The target was a DUF3828 domain-containing protein from Enterobacterales: MRRLFLIAMIFTPLAHAEITAQQQAVKFYNWYIQQAADLKNPLASPNLSRYVESNTYSSLMKAYKADEIDVDYFTKVQNFDDKDWLQHISADKVITDPVCTNVYMTFGQADKKHVSTCFVKEKGEWKIRSVTDIQ

The starting binder was a nanobody, numbered here sequentially rather than by an antibody scheme: QVQLQESGGGLVQAGGSLRLSCAASGNTSNIYYSGWYRQAPGKEREFVAAIKSDGYTRYADSVKGRFTISRDNAKNTVYLQMNSLKPEDTAVYYCASGLPVYWGQGTQVTVSS

The predicted pose of the binder on its target:
Amino acid sequence: MRRLFLIAMIFTPLAHAEITAQQQAVKFYNWYIQQAADLKNPLASPNLSRYVESNTYSSLMKAYKADEIDVDYFTKVQNFDDKDWLQHISADKVITDPVCTNVYMTFGQADKKHVSTCFVKEKGEWKIRSVTDIQ
Amino acid sequence: QVQLQESGGGLVQAGGSLRLSCAASGNTSNIYYSGWYRQAPGKEREFVAAIKSDGYTRYADSVKGRFTISRDNAKNTVYLQMNSLKPEDTAVYYCASGLPVYWGQGTQVTVSS
Repeated sequence: MRRLFLIAMIFTPLAHAEITAQQQAVKFYNWYIQQAADLKNPLASPNLSRYVESNTYSSLMKAYKADEIDVDYFTKVQNFDDKDWLQHISADKVITDPVCTNVYMTFGQADKKHVSTCFVKEKGEWKIRSVTDIQ
Repeated sequence: QVQLQESGGGLVQAGGSLRLSCAASGNTSNIYYSGWYRQAPGKEREFVAAIKSDGYTRYADSVKGRFTISRDNAKNTVYLQMNSLKPEDTAVYYCASGLPVYWGQGTQVTVSS
């Protein structure tokens, strides 16, 4: 009397864990602020289009080429202390509405800067649709 | 807002030197980044040099060893010392502040052979 139980272990490949809008926001702002810290122009980087919703990207590039930007679109300041900010990037809360997943960001420790970054899904990835100055 | 005013451009013989100045005025308390860009006729604006408030600098490869960027924080002024000038350095030179989203009006540099 031989009971052979073949346990077929079905190894479903783990799908790549979907990055949250909060994780994408932190990833984006670390990259963006590091570009500035390296004295590079992130607006000239092709990597920017990977983070920004296509209509917003097109409008931003048009304004950039026309010299119509007078404050940074993503941080809402003209200047920032990159050493302080790179050590203090936080996604404090997420508020979802019918249009956006809004990630509330804080930059810096002593003089904090706050923005709300609106994320939407485009081609399965979280992309920035807009940024709102909170302070 | 920060206002930027370039000066010090002109006509110079190849091998010569010029010093450009960029005076900042207005709300200058938070100037952490400053830089120089240039645009030759029919070309896109290109990066030349940048400096941070802590003194860290970056140069385009085409100007390394010939150009030096510096700043005087007390005067809110950034300088570009241009030595060993070549005809290829002929362009309008623009000062930039912060992320390079705000430009001065430009100063012409012409290098003759």

All structures and binding outcomes described below were computed predictions, not measurements.

## Candidate 1: positions 31 and 97

Two swaps in the binder, Ile31 to Met in CDR1 and Ser97 to His in CDR3, made predicted binding stronger. Ser97 had only grazed target Asn79, whereas the larger histidine lay against target Gln78 and Asn79 and hydrogen-bonded to the latter. An imidazole suits such amide neighbours, offering both a flat face and polar atoms. Position 31 remained at the fringe of Asn79. The new contacts pointed to His97, but this candidate could not separate the two swaps. It became the template, the best design so far and the basis for further swaps.

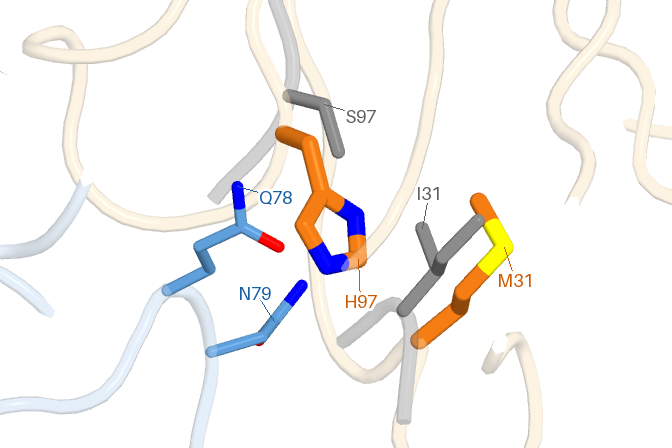
Ser97 to His and Ile31 to Met beside target Gln78 and Asn79, with old side chains in gray, new ones in orange and target residues in blue. In every panel, a dashed line is a polar contact in that particular model; only those that persist from model to model count as bonds in the text.

## Candidate 2: positions 97 and 100

With His97 returned to Ser and Pro100 changed to Gly, both in CDR3, predicted binding was essentially unchanged. Position 97 let go of target Gln78 and Asn79, and position 100 left target Asn41. Meanwhile, binder Leu99 gained contact with target Leu39 and a backbone hydrogen bond to Asn41. A more flexible loop may have recovered at one place what it surrendered at another. The template kept His97 and Pro100.

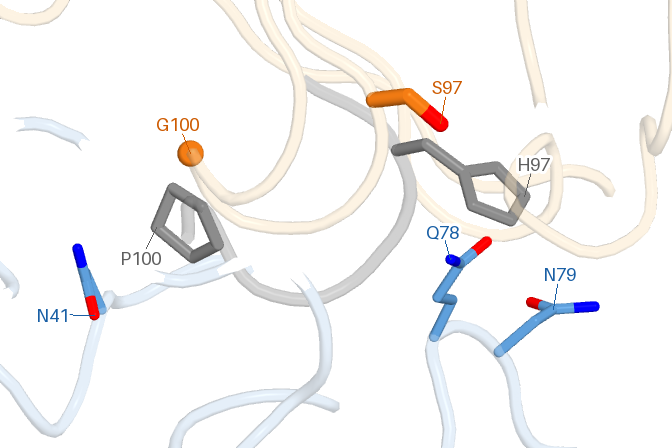
Pro100 to Gly and His97 to Ser, with target Asn41, Gln78 and Asn79.

## Candidate 3: positions 58 and 98

Arg58 to Tyr in CDR2, combined with Gly98 to Glu in CDR3, had a strongly negative predicted effect. In the template, Arg58 donated hydrogen bonds to the backbone of target Asp38 and Leu39 and rested on Leu39 and Lys40, while Gly98 skirted target Gln78 and Asn79. The candidate could not be placed reliably on the target. Tyrosine may have failed to replace arginine's multiple donors, or glutamate may have crowded the loop, and both swaps were dropped.

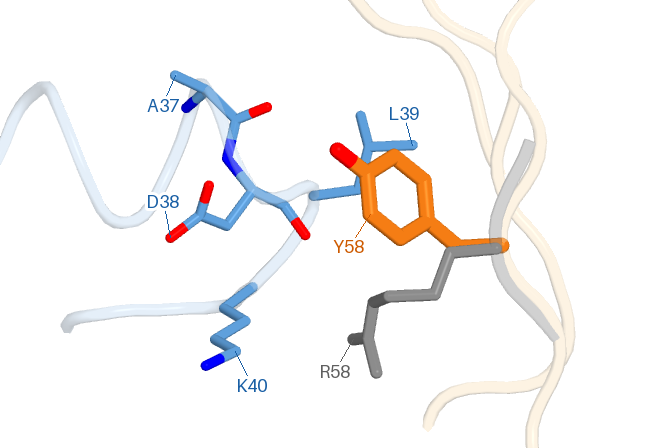
Arg58 to Tyr, overlaid on the template's pose, with target Ala37, Asp38, Leu39 and Lys40.

## Candidate 4: position 51

The candidate carrying Ile51 to Leu in CDR2 was predicted to bind worse. Isoleucine had made only glancing contact with target Leu39, and leucine made no consistent contact at all. So small a difference hardly explained the result, though the side chain's branching may have mattered for the shape of CDR2. Ile51 stayed.

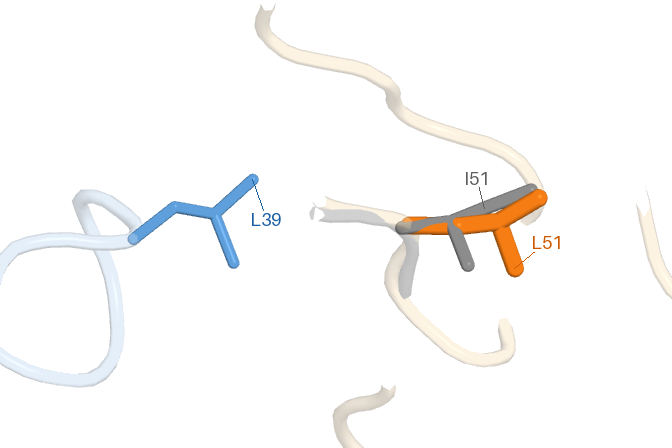
Ile51 to Leu near target Leu39.

## Candidate 5: position 33

Changing Tyr33 to Phe in CDR1 made predicted binding much stronger. The template's tyrosine sat against target Ala36, Leu39 and Phe80, with a backbone hydrogen bond to target Asn79. Phenylalanine preserved all of this and extended its packing to Ala37, Asn79 and Asp82 of the target.

The two side chains differ only by a hydroxyl. Tyr33 had hydrogen-bonded to Asp82 in the starting design, but no longer did so in the template. Burying a polar group without a good partner is costly, and its removal probably let the ring settle more closely into a largely nonpolar site. This candidate became the template.

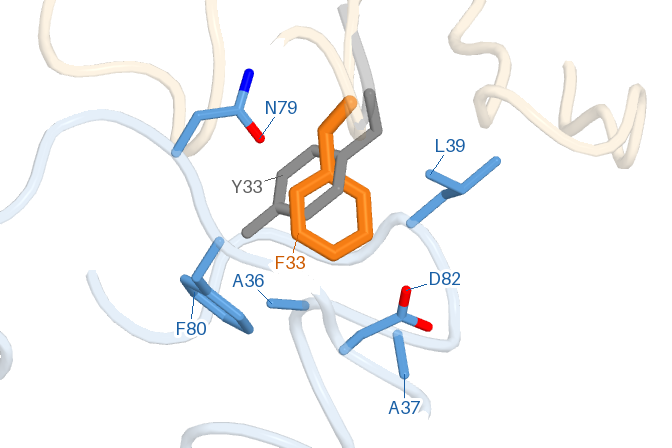
Tyr33 to Phe among target Ala36, Ala37, Leu39, Asn79, Phe80 and Asp82.

## Candidate 6: positions 31 and 99

After Met31 was changed to Tyr in CDR1 and Leu99 to Tyr in CDR3, predicted binding was sharply reduced. Met31 had been peripheral, but Leu99 had nestled among target Tyr32, Ala36, Pro42, Asp72 and Phe80, its backbone hydrogen-bonded to that of target Gln78. No dependable binding geometry emerged for the candidate. A site that fitted leucine plausibly had too little room for a rigid phenol, although a contribution from position 31 could not be excluded. Neither swap was kept.

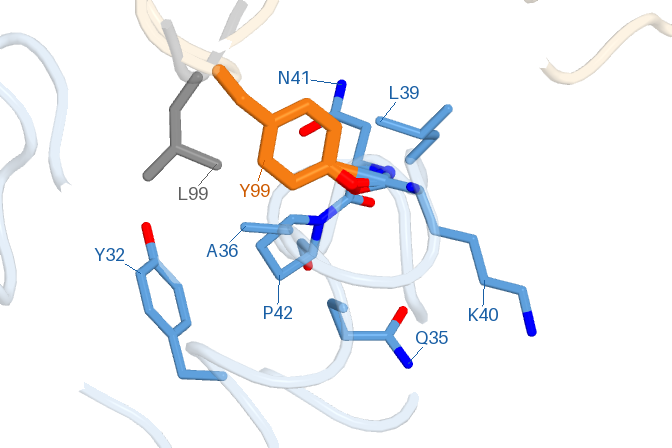
Leu99 to Tyr, with target residues including Tyr32, Ala36, Leu39 and Pro42.

## Candidate 7: position 51

The swap of Ile51 to Arg in CDR2 had a negative predicted effect. Both residues merely brushed target Leu39, and a new backbone hydrogen bond from binder Val2 to target Gln78 did not rescue the candidate. Since the conservative leucine and the charged arginine both fell short, Ile51 seemed more likely to support the binder's own structure than to recognize the target. It remained in the template.

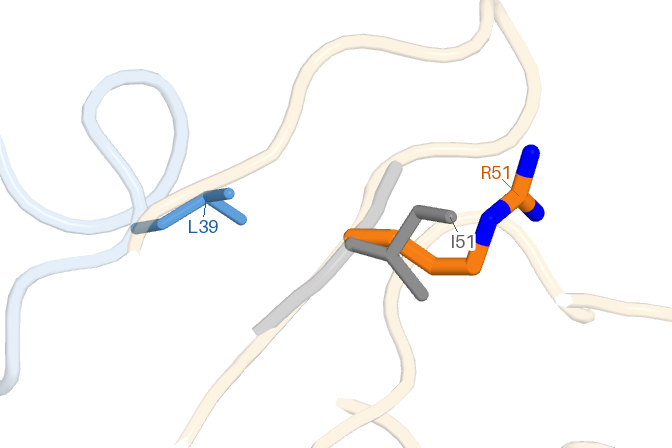
Ile51 to Arg, shown with target Leu39.

## Candidate 8: positions 33 and 58

Phe33 to His in CDR1 and Arg58 to His in CDR2 together left predicted binding far weaker. His33 hydrogen-bonded to target Asp82 and kept the backbone bond to target Asn79, but lost the packing against target Ala36, Ala37, Leu39, Asn79 and Phe80. His58 still touched Leu39 but no longer bonded to its backbone.

Backbone hydrogen bonds from binder Tyr32 to target Asn79 and from binder Leu99 to target Gln78 also disappeared, despite scattered gains elsewhere. The damage could not be assigned to either swap, but the new polar contact was apparently poor compensation for what was lost. The template stood.

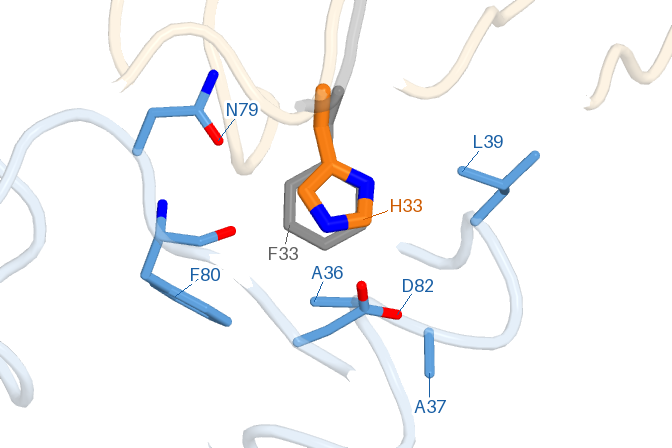
Phe33 to His, surrounded by target Ala36, Ala37, Leu39, Asn79, Phe80 and Asp82.

## Candidate 9: position 101

With Val101 changed to Trp in CDR3, the nanobody was predicted to bind worse. Valine had lain against the hydrophobic side chains of target Tyr64 and Ile69, whereas tryptophan met target Asn41 instead. Binder Tyr32 gained packing on target Asn79, but binder Phe33, His97 and Leu99 lost their respective contacts with target Ala37, Gln78 and Tyr32. The indole was perhaps too bulky for valine's place and unsettled the surrounding fit. Val101 was retained.

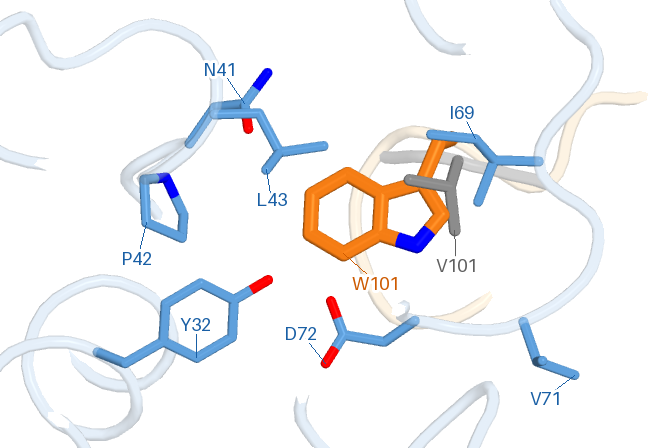
Val101 to Trp, with target residues including Tyr32, Asn41, Ile69 and Asp72.

## Candidate 10: position 52

Lys52 to Pro in CDR2 greatly reduced predicted binding. The lysine had formed a salt bridge with target Asp82, donated a hydrogen bond to the backbone of target Ala37 and leaned on target Leu39. Proline has neither the reach nor the charge for that role, and it also constrains the backbone. Any of these could have mattered, as the candidate's modelled complex was too uncertain to interpret. The swap was discarded.

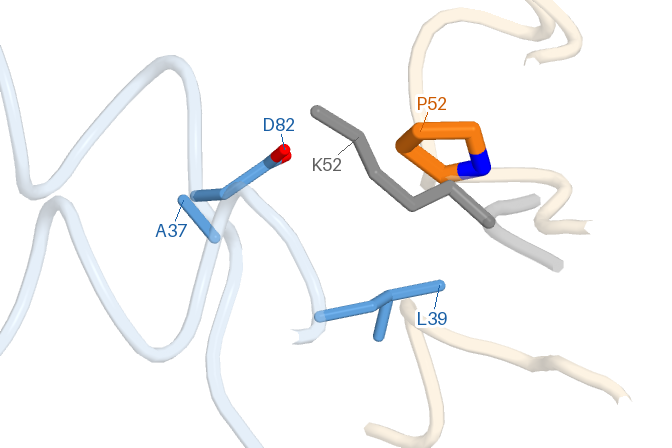
Lys52 to Pro beside target Ala37, Leu39 and Asp82.

## Candidate 11: position 99

For Leu99 to Glu in CDR3, the predicted effect was strongly negative. Again no trustworthy pose was found, but here the loss could be traced to position 99 alone. In leucine's place, a carboxylate would have faced the nonpolar surfaces of target Tyr32, Ala36, Pro42 and Phe80, along with the like charge of target Asp72. Loss of hydration and charge repulsion were the likely penalties, and the template kept its leucine.

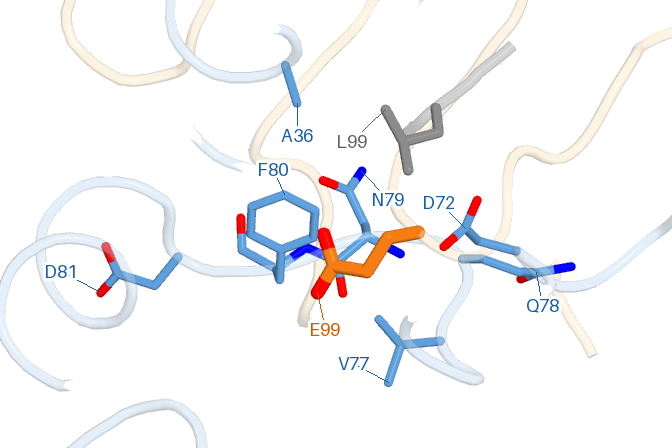
Leu99 to Glu, overlaid on the template's pose, with target residues including Ala36, Asp72, Gln78 and Phe80.

## Candidate 12: positions 50 and 51

The adjacent CDR2 swaps Ala50 to Met and Ile51 to Ala gave much weaker predicted binding. Methionine rested on target Leu39 as alanine had, while position 51 lost its faint contact with that residue. These contacts did not account for so large a decline. Crowding at position 50 and reduced loop support at position 51 were both possible, and neither swap went forward.

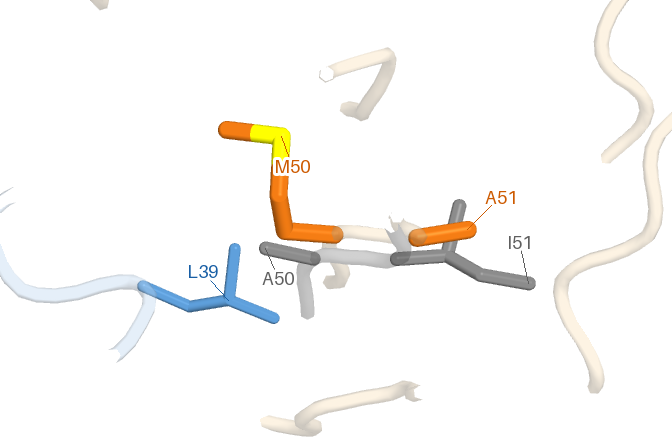
Ala50 to Met and Ile51 to Ala next to target Leu39.

## Candidate 13: position 57

Thr57 to Asp in CDR2 improved predicted binding. Old and new side chains alike only skimmed target Leu39, so direct contacts offered no explanation. Aspartate may have influenced the loop's conformation or local electrostatics from its place between binder Tyr56 and Arg58. The candidate was carried forward as the template.

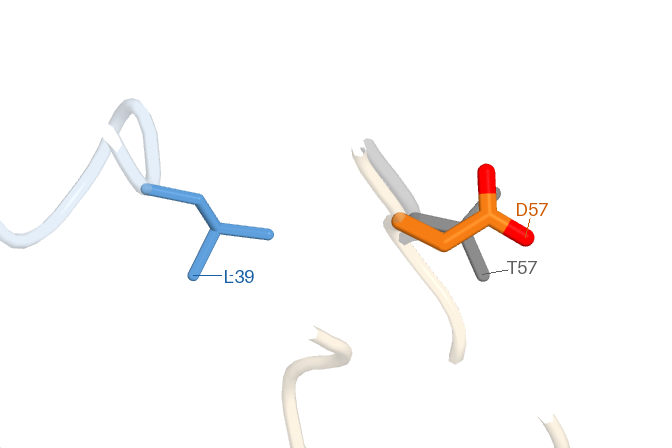
Thr57 to Asp near target Leu39.

## Candidate 14: positions 51 and 52

A candidate pairing Ile51 to Val with Lys52 to Asn in CDR2 was predicted to bind far worse. Valine, like isoleucine, stayed at the margin of target Leu39. The short, neutral asparagine scarcely reached target Leu39 and Asp82, forfeiting the salt bridge and the hydrogen bond to the backbone of target Ala37. Binder Tyr32, Phe33 and His97 also lost contacts, while Val2 and Val101 gained some. The result agreed with an important role for Lys52, though position 51 had itself proved sensitive. The template was left as it was.

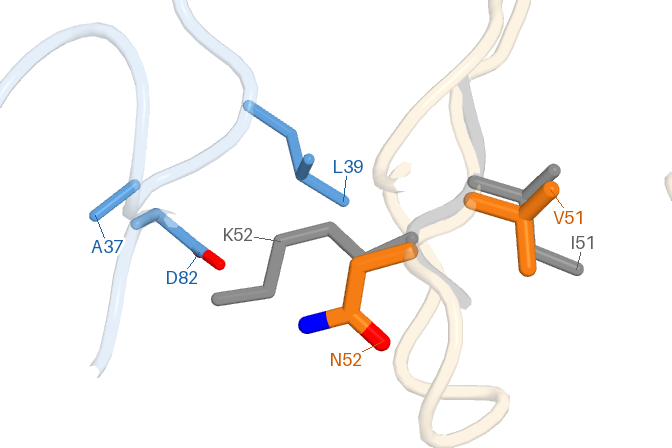
Lys52 to Asn and Ile51 to Val, with target Ala37, Leu39 and Asp82.

## Candidate 15: position 58

When Arg58 was changed to Lys in CDR2, predicted binding was much weaker. Lysine remained against target Leu39 but lost the hydrogen bond to its backbone and the contact with target Lys40. New interactions of binder Val2, Pro100 and Val101 with target Gln78, Tyr64 and Ile69, respectively, did not make up the difference. Because the charge was preserved, the site appeared to depend on the reach and hydrogen-bonding geometry of the flat guanidinium group. Arg58 was kept.

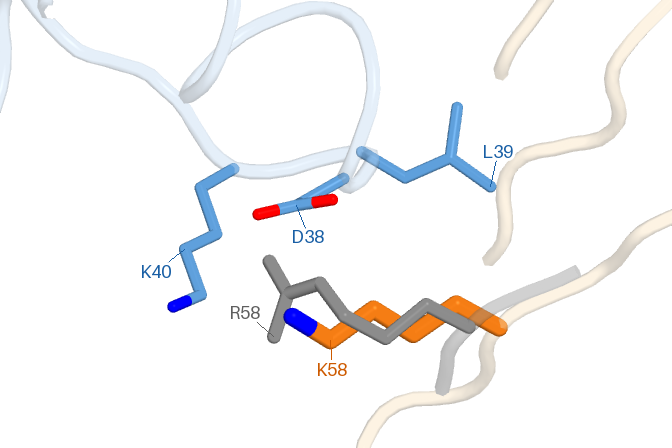
Arg58 to Lys alongside target Asp38, Leu39 and Lys40.

## Candidate 16: positions 100 and 102

Pro100 to Leu and Tyr102 to Arg, both in CDR3, had a negative predicted effect. Leucine maintained proline's contact with target Asn41, but arginine hardly met target Gln78, on which the tyrosine had rested. Binder Lys52 added packing on target Asp82, yet binder Leu99 drew away from target Tyr32, Pro42 and Asp72. One or both swaps may have altered how the loop presented Leu99, and the pair was set aside.

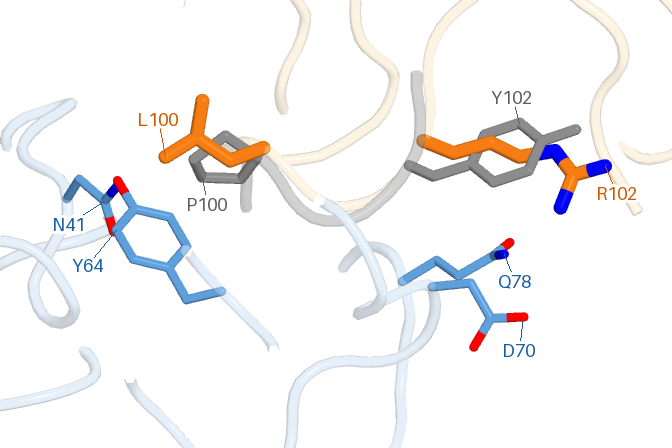
Pro100 to Leu and Tyr102 to Arg, with target Asn41, Tyr64, Asp70 and Gln78.

## Candidate 17: position 31

Returning Met31 to Ile in CDR1 reduced predicted binding. Either residue made only marginal contact with target Asn79, but with isoleucine, binder Phe33 lost its packing on target Ala37 and Asn79, and binder His97 lost target Gln78. This isolated a benefit of methionine in this template, probably an indirect one in which the flexible, unbranched side chain let other residues seat well. Met31 stayed.

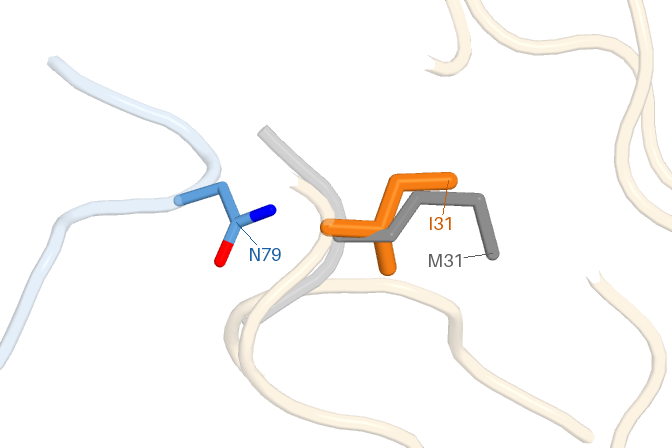
Met31 to Ile beside target Asn79.

## What the predictions favored

Candidate 13 was the best design overall. It combined Ile31 to Met, Tyr33 to Phe, Thr57 to Asp and Ser97 to His, had a confidently modelled interface, and was predicted to bind far better than the starting nanobody.

Its sequence was: QVQLQESGGGLVQAGGSLRLSCAASGNTSNMYFSGWYRQAPGKEREFVAAIKSDGYDRYADSVKGRFTISRDNAKNTVYLQMNSLKPEDTAVYYCAHGLPVYWGQGTQVTVSS

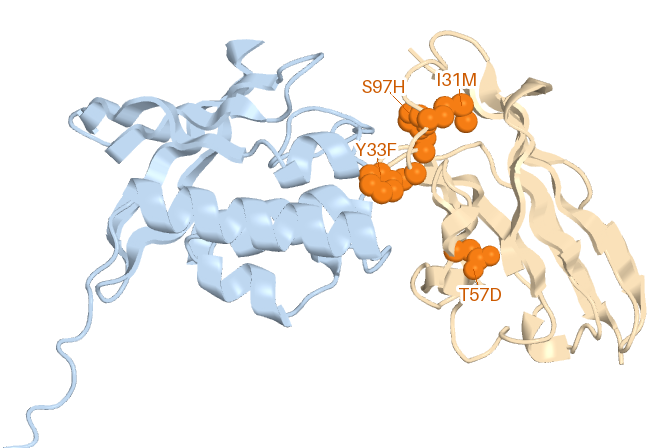
The whole final complex, with the target in pale blue, the binder in pale orange and side chains that differ from the start as orange spheres.

The predictions favored a binder with two nonpolar anchors: phenylalanine at position 33, against target Ala36, Leu39 and Phe80, and leucine at position 99, among target Tyr32, Ala36, Pro42 and Phe80. Beside them, they favored long basic side chains with specific roles, Lys52 linking target Asp82 to the backbone of Ala37, and Arg58 bonding to the backbone of target Leu39. Binder His97 engaged target Gln78 and Asn79, although it was dispensable when Pro100 also became glycine. At the edges, binder Glu44, Arg45 and Asp54 formed modelled salt bridges with target Lys65, Asp67 and Lys83, none of them tested by a swap.

Met31, Ile51 and Asp57 were preferred in the binder despite having little contact with the target. The predictions argued against a hydroxyl on the ring at position 33, a negative charge at position 99, tryptophan's bulk in place of Val101, and the replacement of Lys52 or Arg58, even, at position 58, by a residue of the same charge.